# Mutating a nanobody against a FlgN family protein

The starting design was a nanobody (VHH) that sat against a mostly helical surface of a FlgN family protein from Halobacteroidaceae, touching it with all three CDRs. All structures and binding outcomes here were predicted computationally, and none was measured in an experiment.

Target: MVTKLIEILQAEYQIYQELYRLSEEKQEIIIDNRVEDLLEIIEEEQKEVQKIDQLEGKRIDILEKIAAKNSLQEGELSFDKLIELISEPQKSQLQEIRSDILELLEELQEINEINANLIRESLQLTDYTLELLTNSNIGKTNTYQKPGDKGQDSSDQQRRIIDQKV

Starting nanobody: EVQLVESGGGLVQPGGSLTLSCAASGFTFRNYNLAWYRQAPGKKRELVAFINVLGGTNYMDSVKGRFTISRDNAKNSVYLQMNSLRAEDTAVYYCAAHGPFDYGLSWGQGTLVTVSS

Predicted starting complex, target first:
Amino acid sequence: MVTKLIEILQAEYQIYQELYRLSEEKQEIIIDNRVEDLLEIIEEEQKEVQKIDQLEGKRIDILEKIAAKNSLQEGELSFDKLIELISEPQKSQLQEIRSDILELLEELQEINEINANLIRESLQLTDYTLELLTNSNIGKTNTYQKPGDKGQDSSDQQRRIIDQKV
Amino acid sequence: EVQLVESGGGLVQPGGSLTLSCAASGFTFRNYNLAWYRQAPGKKRELVAFINVLGGTNYMDSVKGRFTISRDNAKNSVYLQMNSLRAEDTAVYYCAAHGPFDYGLSWGQGTLVTVSS
């Protein structure tokens, strides 16, 4: 059971590495304003996330069996408790892969935030450019419909794009 | 230790809105999956909404389009925006957290939502 748990976590780690690589490529695509490539890479990201969801289901199934074997209820099998039940070398293997995954998740969260900011800046620049090109309503701010189906619309502070370009 | 404290419950008329909040402490919040569950009297506790560590969300069918889960990692908080409330949404709502390598959930104490005319 623990050997399979380690294999699942190693597989998740590899998928997080691929997500990070995709996030680096995505950053270049955003900077270069390559819209069709951006749509394609988002689809690739979604496929990798689906693999994580499947592996999470398998991880939970294994932890449920470990908990039952040790007469532990749901919520009583924390990572620290699991480590107490396991001997070397598997204890050290689990601690190492956990540390690697947490470090990579932090890096992934950081690059995802950078990419989200770059997308917002690109959309604001597009709106500004479109307003200048139409030159029909100086001061009118809302004639353009944004392609905003990505779930990134929760911030109210994007009205500072002009300040960023100075 | 893990602590989850819900707030924002109350009495609201059908069609109304409420925002539930859950303040978390005692763990590295950004590394946890968060969820809202609810339990109506005489019913089993059920998953309402889930948000993972990467911001991906999932909802039960009956609340899709009406409820929105969100998280603020800087404030260690998870939220449930409930719109177009119905009588069947009446329940005690629980905040829950799932550790990245844990089995099972950590639970809050719950906040009561009553939808009644």
């Amino acid at each position: 059971m623990v050997t399979k748990l380690i294999e699942i976590l190693q597989a998740e780690y590899q998928i997080y590495q691929e997500l990070y690589r995709l996030s680096e490529e995505k950053q270049e695509i955003i900077i270069d304003n390559r819209v069709e490539d951006l749509l394609e890479i988002i689809e690739e990201e979604q496929k990798e996330v689906q693999k994580i969801d499947q592996l999470e289901g398998k991880r939970i199934d294994i932890l449920e069996k470990i908990a039952a074997k040790n007469s532990l209820q749901e919520g009583e099998l924390s990572f620290d408790k699991l480590i107490e039940l396991i001997s070397e070398p598997q204890k050290s293997q689990l601690q190492e892969i956990r540390s690697d995954i947490l470090e990579l998740l932090e890096e992934l969260q950081e690059i995802n935030e950078i990419n989200a900011n770059l997308i917002r800046e690109s959309l604001q620049l597009t709106d500004y450019t479109l307003e200048l090109l139409t030159n029909s309503n100086i001061g009118k701010t809302n004639t353009y419909q944004k392609p905003g189906d990505k779930g990134q619309d929760s911030s109210d502070q994007q009205r500072r794009i002009i300040d960023q370009k100075v | 230790e893990v602590q989850l404290v819900e707030s924002g419950g109350g009495l609201v008329q059908p069609g109304g809105s409420l925002t539930l909040s859950c303040a978390a402490s005692g763990f590295t919040f950004r590394n946890y999956n968060l969820a809202w569950y609810r339990q109506a009297p005489g019913k089993k506790r059920e998953l309402v909404a889930f948000i993972n560590v990467l911001g991906g969300t999932n909802y039960m069918d009956s609340v899709k389009g009406r409820f929105t889960i969100s998280r603020d990692n800087a404030k260690n908080s998870v939220y449930l925006q409930m719109n177009s409330l119905r009588a069947e949404d009446t329940a005690v709502y629980y905040c829950a957290a799932h550790g990245p390598f844990d089995y099972g959930l950590s639970w809050g104490q719950g906040t009561l939502v009553t939808v009644s005319s």

Residues are numbered sequentially along each chain, not by an antibody scheme. In CDR1, Arg30 formed a salt bridge with target Glu106 and a backbone hydrogen bond to target Gln109, while Asn31 rested on target Leu102. In CDR2, Val53 also made a backbone hydrogen bond to target Gln109, and Leu54 lay against target Leu108.

In CDR3, Pro100 and Asp102 made backbone hydrogen bonds to target Arg59, and Asp102 also bonded to the backbone of target Phe79. The rings of the nanobody's Phe101 and Tyr103 lay on separate patches of the target. Each mutant was compared with the parent sequence, meaning the best design up to that point.

## Tyrosine 103 to lysine

This CDR3 mutation was predicted to be severely damaging. The tyrosine had rested against target Ile60, Leu63, Glu64, Ala67, Glu74 and Leu77, sharing a backbone hydrogen bond with Leu77. With lysine, no reliable binding arrangement emerged. A positive charge might seem suited to the glutamates, but a thin, flexible chain probably could not replace a ring covering the nonpolar residues.

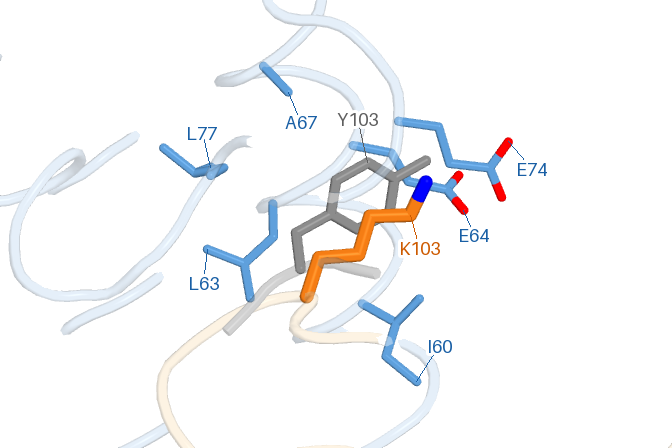
Tyrosine 103 (gray) to lysine (orange), with target Ile60, Leu63, Glu64, Ala67, Glu74 and Leu77 in blue. In every panel, a dashed line is a polar contact in that particular model; the text goes by what most predictions agree on, which may be fewer bonds.

## Asparagine 31 to serine

Serine at this CDR1 position was predicted to be tolerated, without a gain, and was not kept. Where asparagine had leaned on target Leu102, the shorter serine only grazed target Leu102 and Leu105. The nanobody shifted, and its Tyr103 left target Ile60. Neither lost contact appeared essential.

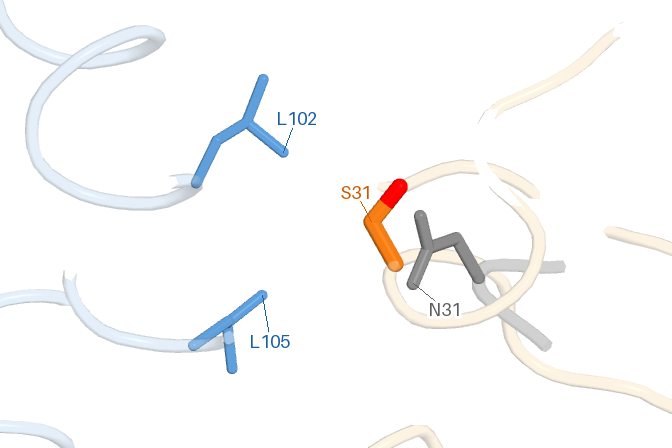
Asparagine 31 to serine, beside target Leu102 and Leu105.

## Proline 100 to leucine

The prediction for this CDR3 mutation was advantageous, and the mutant became the parent sequence. Leucine preserved the backbone hydrogen bond to target Arg59, while the nanobody resettled and brought its Leu54 against target Leu105. Proline restricts the backbone, so replacing it may have allowed a better seating.

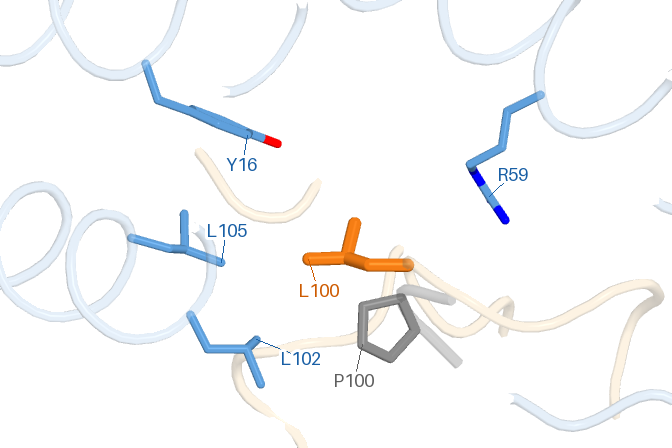
Proline 100 to leucine, with target Tyr16, Arg59, Leu102 and Leu105.

## Valine 53 to leucine

This CDR2 mutation was predicted to be highly damaging. Both side chains touched target Leu105, but the mutant shifted and lost the backbone hydrogen bond to target Gln109. The neighboring nanobody residue, Leu54, also came away from target Leu105. The longer side chain probably pushed the loop out of position.

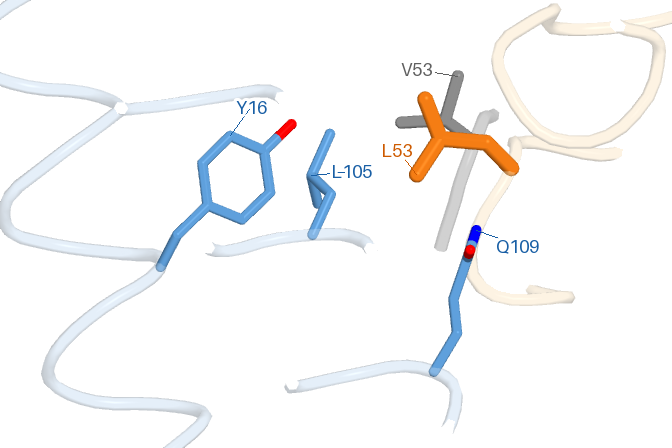
Valine 53 to leucine, near target Tyr16, Leu105 and Gln109.

## Leucine 105 to tyrosine

Replacing the nanobody's own Leu105, in CDR3, was predicted to be neutral, so the parent sequence stayed. Either residue only brushed target Glu74, which suggested that a ring had little to engage here.

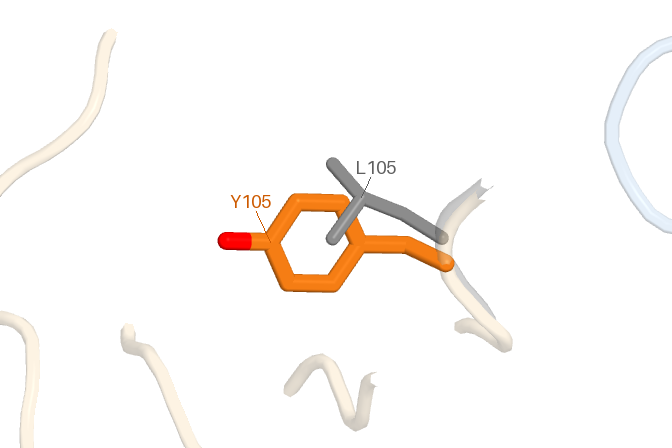
Nanobody leucine 105 to tyrosine, with no target residue close enough to be drawn.

## Phenylalanine 101 to tyrosine

Adding a hydroxyl to this CDR3 ring was predicted to be severely damaging. Phenylalanine had nestled among target Leu9, Phe79, Arg98, Ile101 and Leu102, whereas the mutant could not be placed with confidence. This largely hydrophobic pocket probably lacked the room or the hydrogen-bond partner that a buried hydroxyl needs.

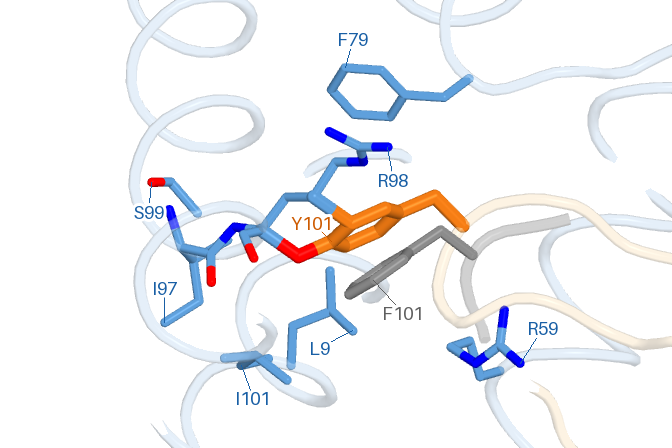
Phenylalanine 101 to tyrosine, among target residues including Leu9, Phe79, Arg98 and Ile101.

## Leucine 100 to isoleucine

Isoleucine was predicted to be tolerated but no better, and leucine remained. The nanobody moved, yet the backbone hydrogen bond to target Arg59 survived. The similar showing of both isomers fitted the idea that escaping proline, or adding nonpolar bulk, mattered more than exact shape.

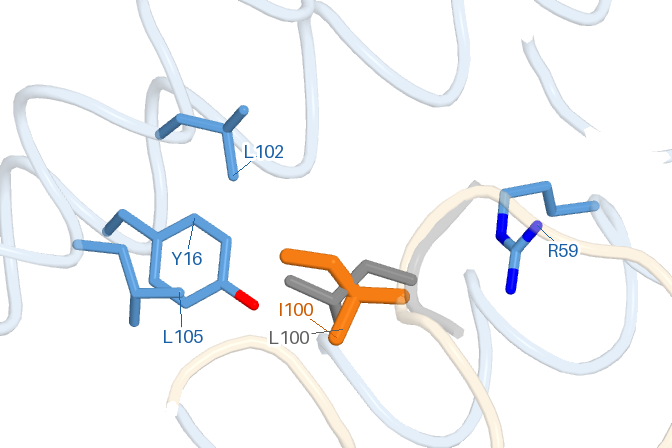
Leucine 100 to isoleucine, with target Tyr16, Arg59, Leu102 and Leu105.

## Aspartate 102 to phenylalanine

A strongly damaging effect was predicted for this CDR3 mutation. Aspartate had tied the loop to target Arg59 and the backbone of target Phe79, and without it the modelled complex was uncertain. A phenyl ring cannot accept a backbone hydrogen bond as a carboxylate does, and its bulk may have compounded the loss.

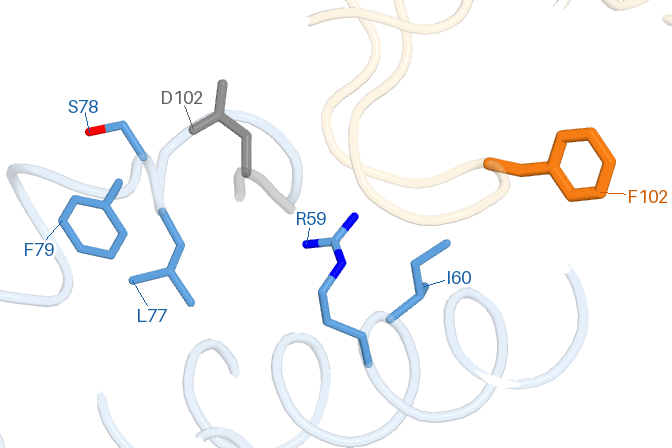
Aspartate 102 to phenylalanine, with the mutant laid onto the earlier design's pose beside target Arg59, Ile60, Leu77, Ser78 and Phe79.

## Valine 53 to phenylalanine

Phenylalanine here was predicted to be damaging. It still met target Leu105 but gave up the backbone hydrogen bond to target Gln109. The accompanying shift reached CDR3, where His98 left target Ile60 and Asp102 lost its bond to target Arg59. Both larger replacements thus broke the Gln109 bond, suggesting limited space, although size alone did not explain why leucine fared worse.

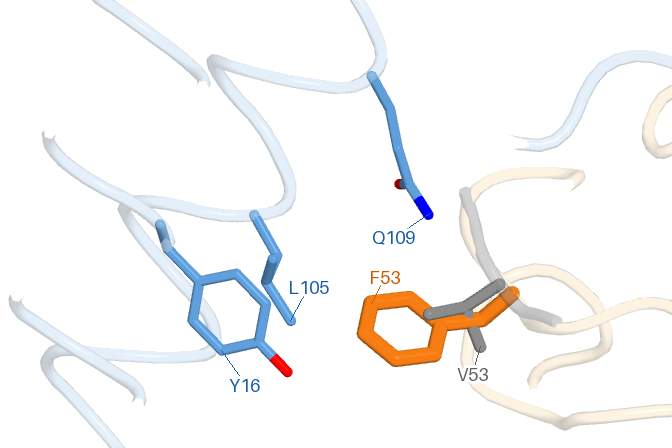
Valine 53 to phenylalanine, with the old nanobody laid onto the new pose near target Tyr16, Leu105 and Gln109.

## Phenylalanine 101 to isoleucine

This mutation was predicted to be severely damaging. The ring's seat between target Phe79, Ile101 and their neighbors gave way to no dependable arrangement at all. Hydrophobicity alone was apparently insufficient, perhaps because a branched side chain fitted poorly where a flat ring had been.

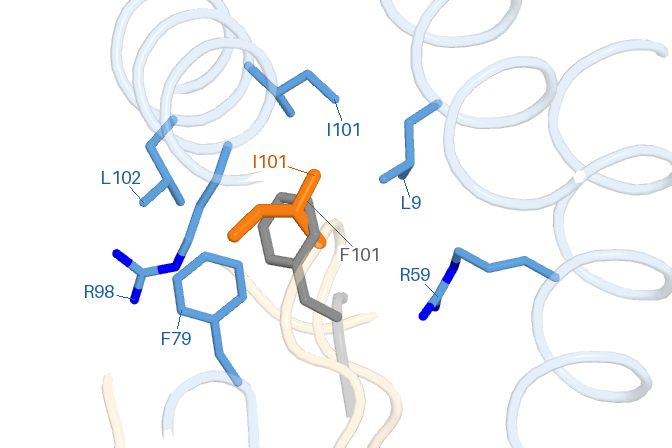
Phenylalanine 101 to isoleucine, with target Leu9, Arg59, Phe79, Arg98, Ile101 and Leu102.

## Glycine 56 to serine

Serine at this CDR2 position was predicted to be advantageous and joined Leu100 in the parent sequence. Glycine had made no consistent contact, and serine only skimmed target Val49, while nanobody Leu54 lost touch with target Leu105. These contacts did not explain the gain, though serine may have steadied the loop by being less flexible.

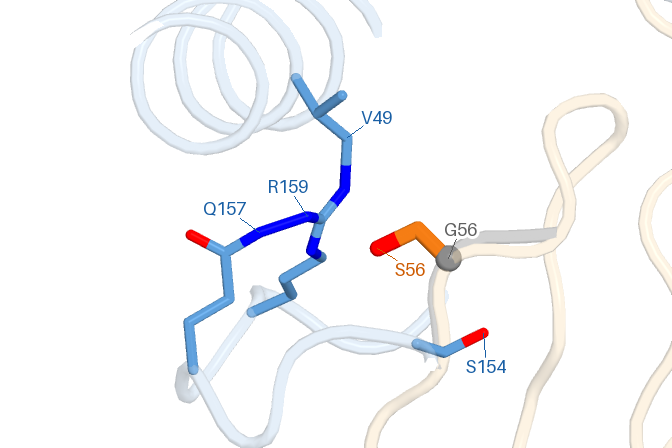
Glycine 56 to serine, near target Val49, Ser154, Gln157 and Arg159.

## Asparagine 58 to tryptophan

This CDR2 mutation was predicted to be tolerated, with no real change, and was not carried forward. Neither residue held a lasting contact with the target, which probably explained why so much extra bulk mattered so little. The nanobody shifted and its Arg30 settled against target Glu106, without evident benefit.

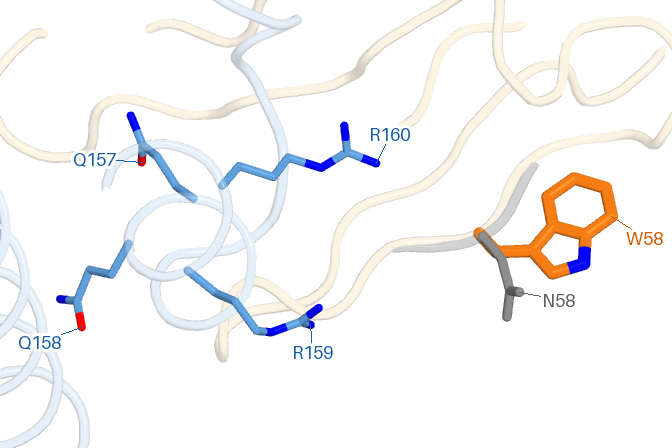
Asparagine 58 to tryptophan, with target Gln157, Gln158, Arg159 and Arg160.

## Asparagine 33 to tryptophan

In CDR1, this tryptophan was predicted to be damaging. It pressed against target Glu56, which asparagine had scarcely reached, while nanobody His98 lost its contact with target Ile60. Covering a charged group with a bulky ring was probably a poor trade for that packing.

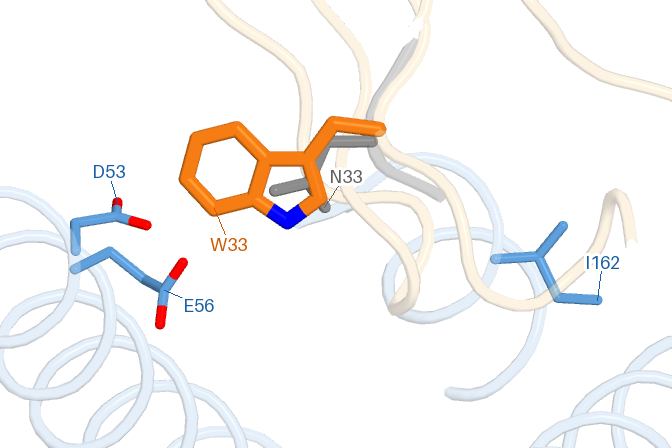
Asparagine 33 to tryptophan, beside target Asp53, Glu56 and Ile162.

## Phenylalanine 101 to alanine

Removing the ring was predicted to be damaging. Of its former partners, alanine reached only target Phe79. The nanobody repositioned, with Asn52 and Ser56 bonding to target Asp53 and Leu100 meeting target Leu9. Meanwhile its His98 and Tyr103 left target Ile60, and its Asp102 lost the bond to target Arg59.

The penalty was milder than those of tyrosine and isoleucine, albeit in a different parent sequence. An underfilled pocket may have permitted partial compensation that an ill-fitting side chain prevented.

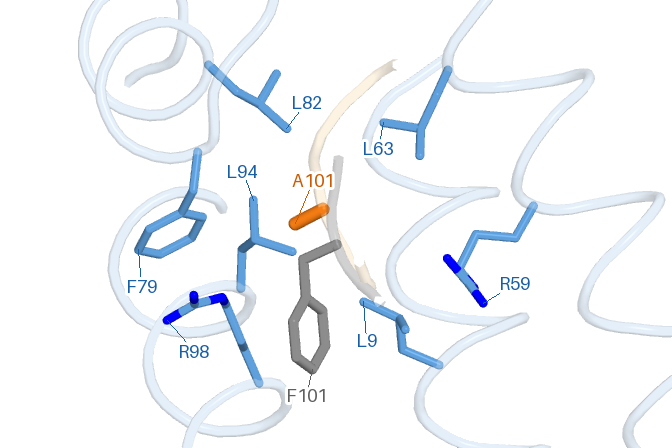
Phenylalanine 101 to alanine, among target residues including Leu9, Arg59, Phe79 and Arg98.

## Histidine 98 to arginine

This CDR3 mutation was predicted to be advantageous and entered the parent sequence. Like histidine, arginine lay against target Ile60. Elsewhere, nanobody Asn52 gained a hydrogen bond to target Asp53, while nanobody Tyr103 lost backbone hydrogen bonds with target Gly75 and Leu77. That exchange did not clearly account for the improvement. A positive charge may have suited the nearby acidic surface, although no new salt bridge appeared.

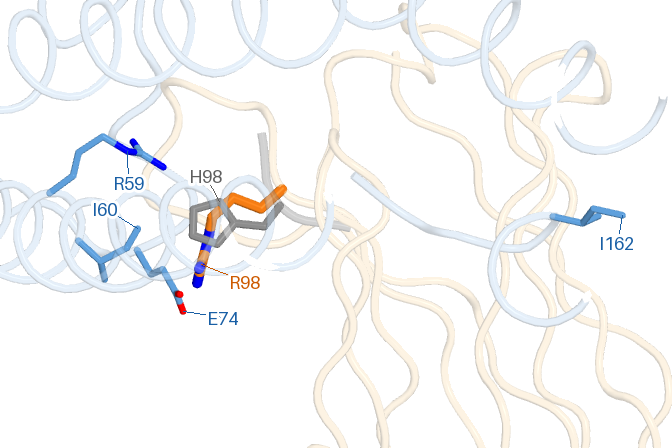
Histidine 98 to arginine, with target Arg59, Ile60, Glu74 and Ile162.

## Asparagine 52 to serine

Shortening this CDR2 residue was predicted to be tolerated, with no gain, so asparagine stayed. Serine dropped the hydrogen bond to target Asp53 and found no stable replacement. That bond therefore seemed dispensable, and an unlikely sole cause of the preceding improvement.

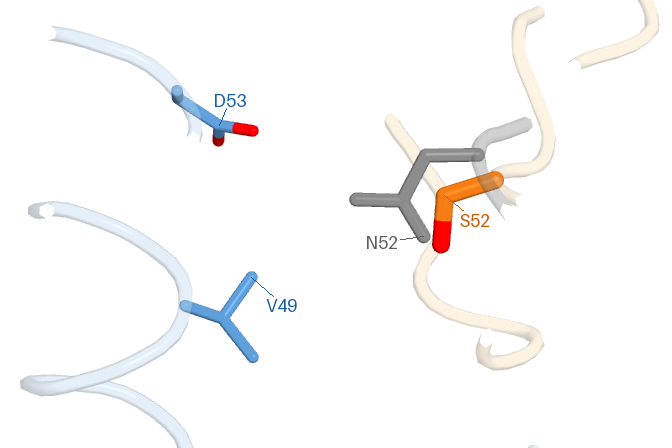
Asparagine 52 to serine, near target Val49 and Asp53.

## The final design and what the target favored

The best design combined proline 100 to leucine, glycine 56 to serine and histidine 98 to arginine. Its predicted binding was far better than that of the starting design, and its interface was modelled with confidence.

Final nanobody: EVQLVESGGGLVQPGGSLTLSCAASGFTFRNYNLAWYRQAPGKKRELVAFINVLGSTNYMDSVKGRFTISRDNAKNSVYLQMNSLRAEDTAVYYCAARGLFDYGLSWGQGTLVTVSS

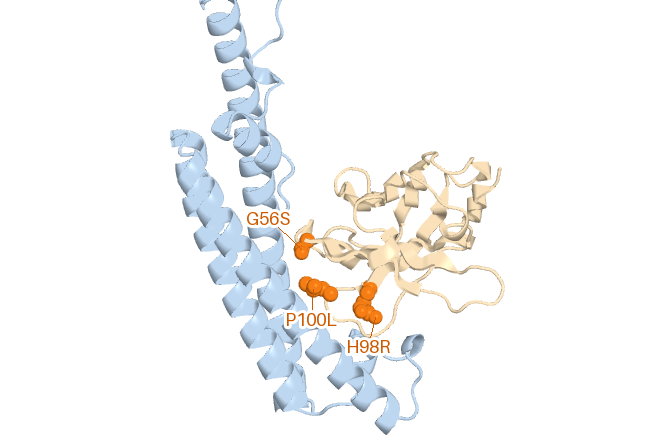
The final complex, with the target in pale blue, the nanobody in pale orange and the side chains that differ from the start as orange spheres.

The predictions favored an interface carried by CDR3. They called for phenylalanine at 101 in the pocket formed by target Leu9, Phe79, Arg98, Ile101 and Leu102, a small hydrogen-bond acceptor such as aspartate at 102 for the backbone of target Phe79, and tyrosine at 103 across the patch around target Leu63 and Leu77. In CDR2, they preferred a compact valine at 53, which preserved the backbone bond to target Gln109. Nanobody Arg30 still paired with target Glu106 in the final design, but its importance was untested.

Around this core, the predictions favored leucine or isoleucine at nanobody position 100, serine at 56 and arginine at 98, while positions 31, 52, 58 and 105 each accepted the one substitution tried. They argued against enlarging Val53, placing tryptophan at 33, or making any of the tested replacements at 101 to 103, even one as small as an added hydroxyl.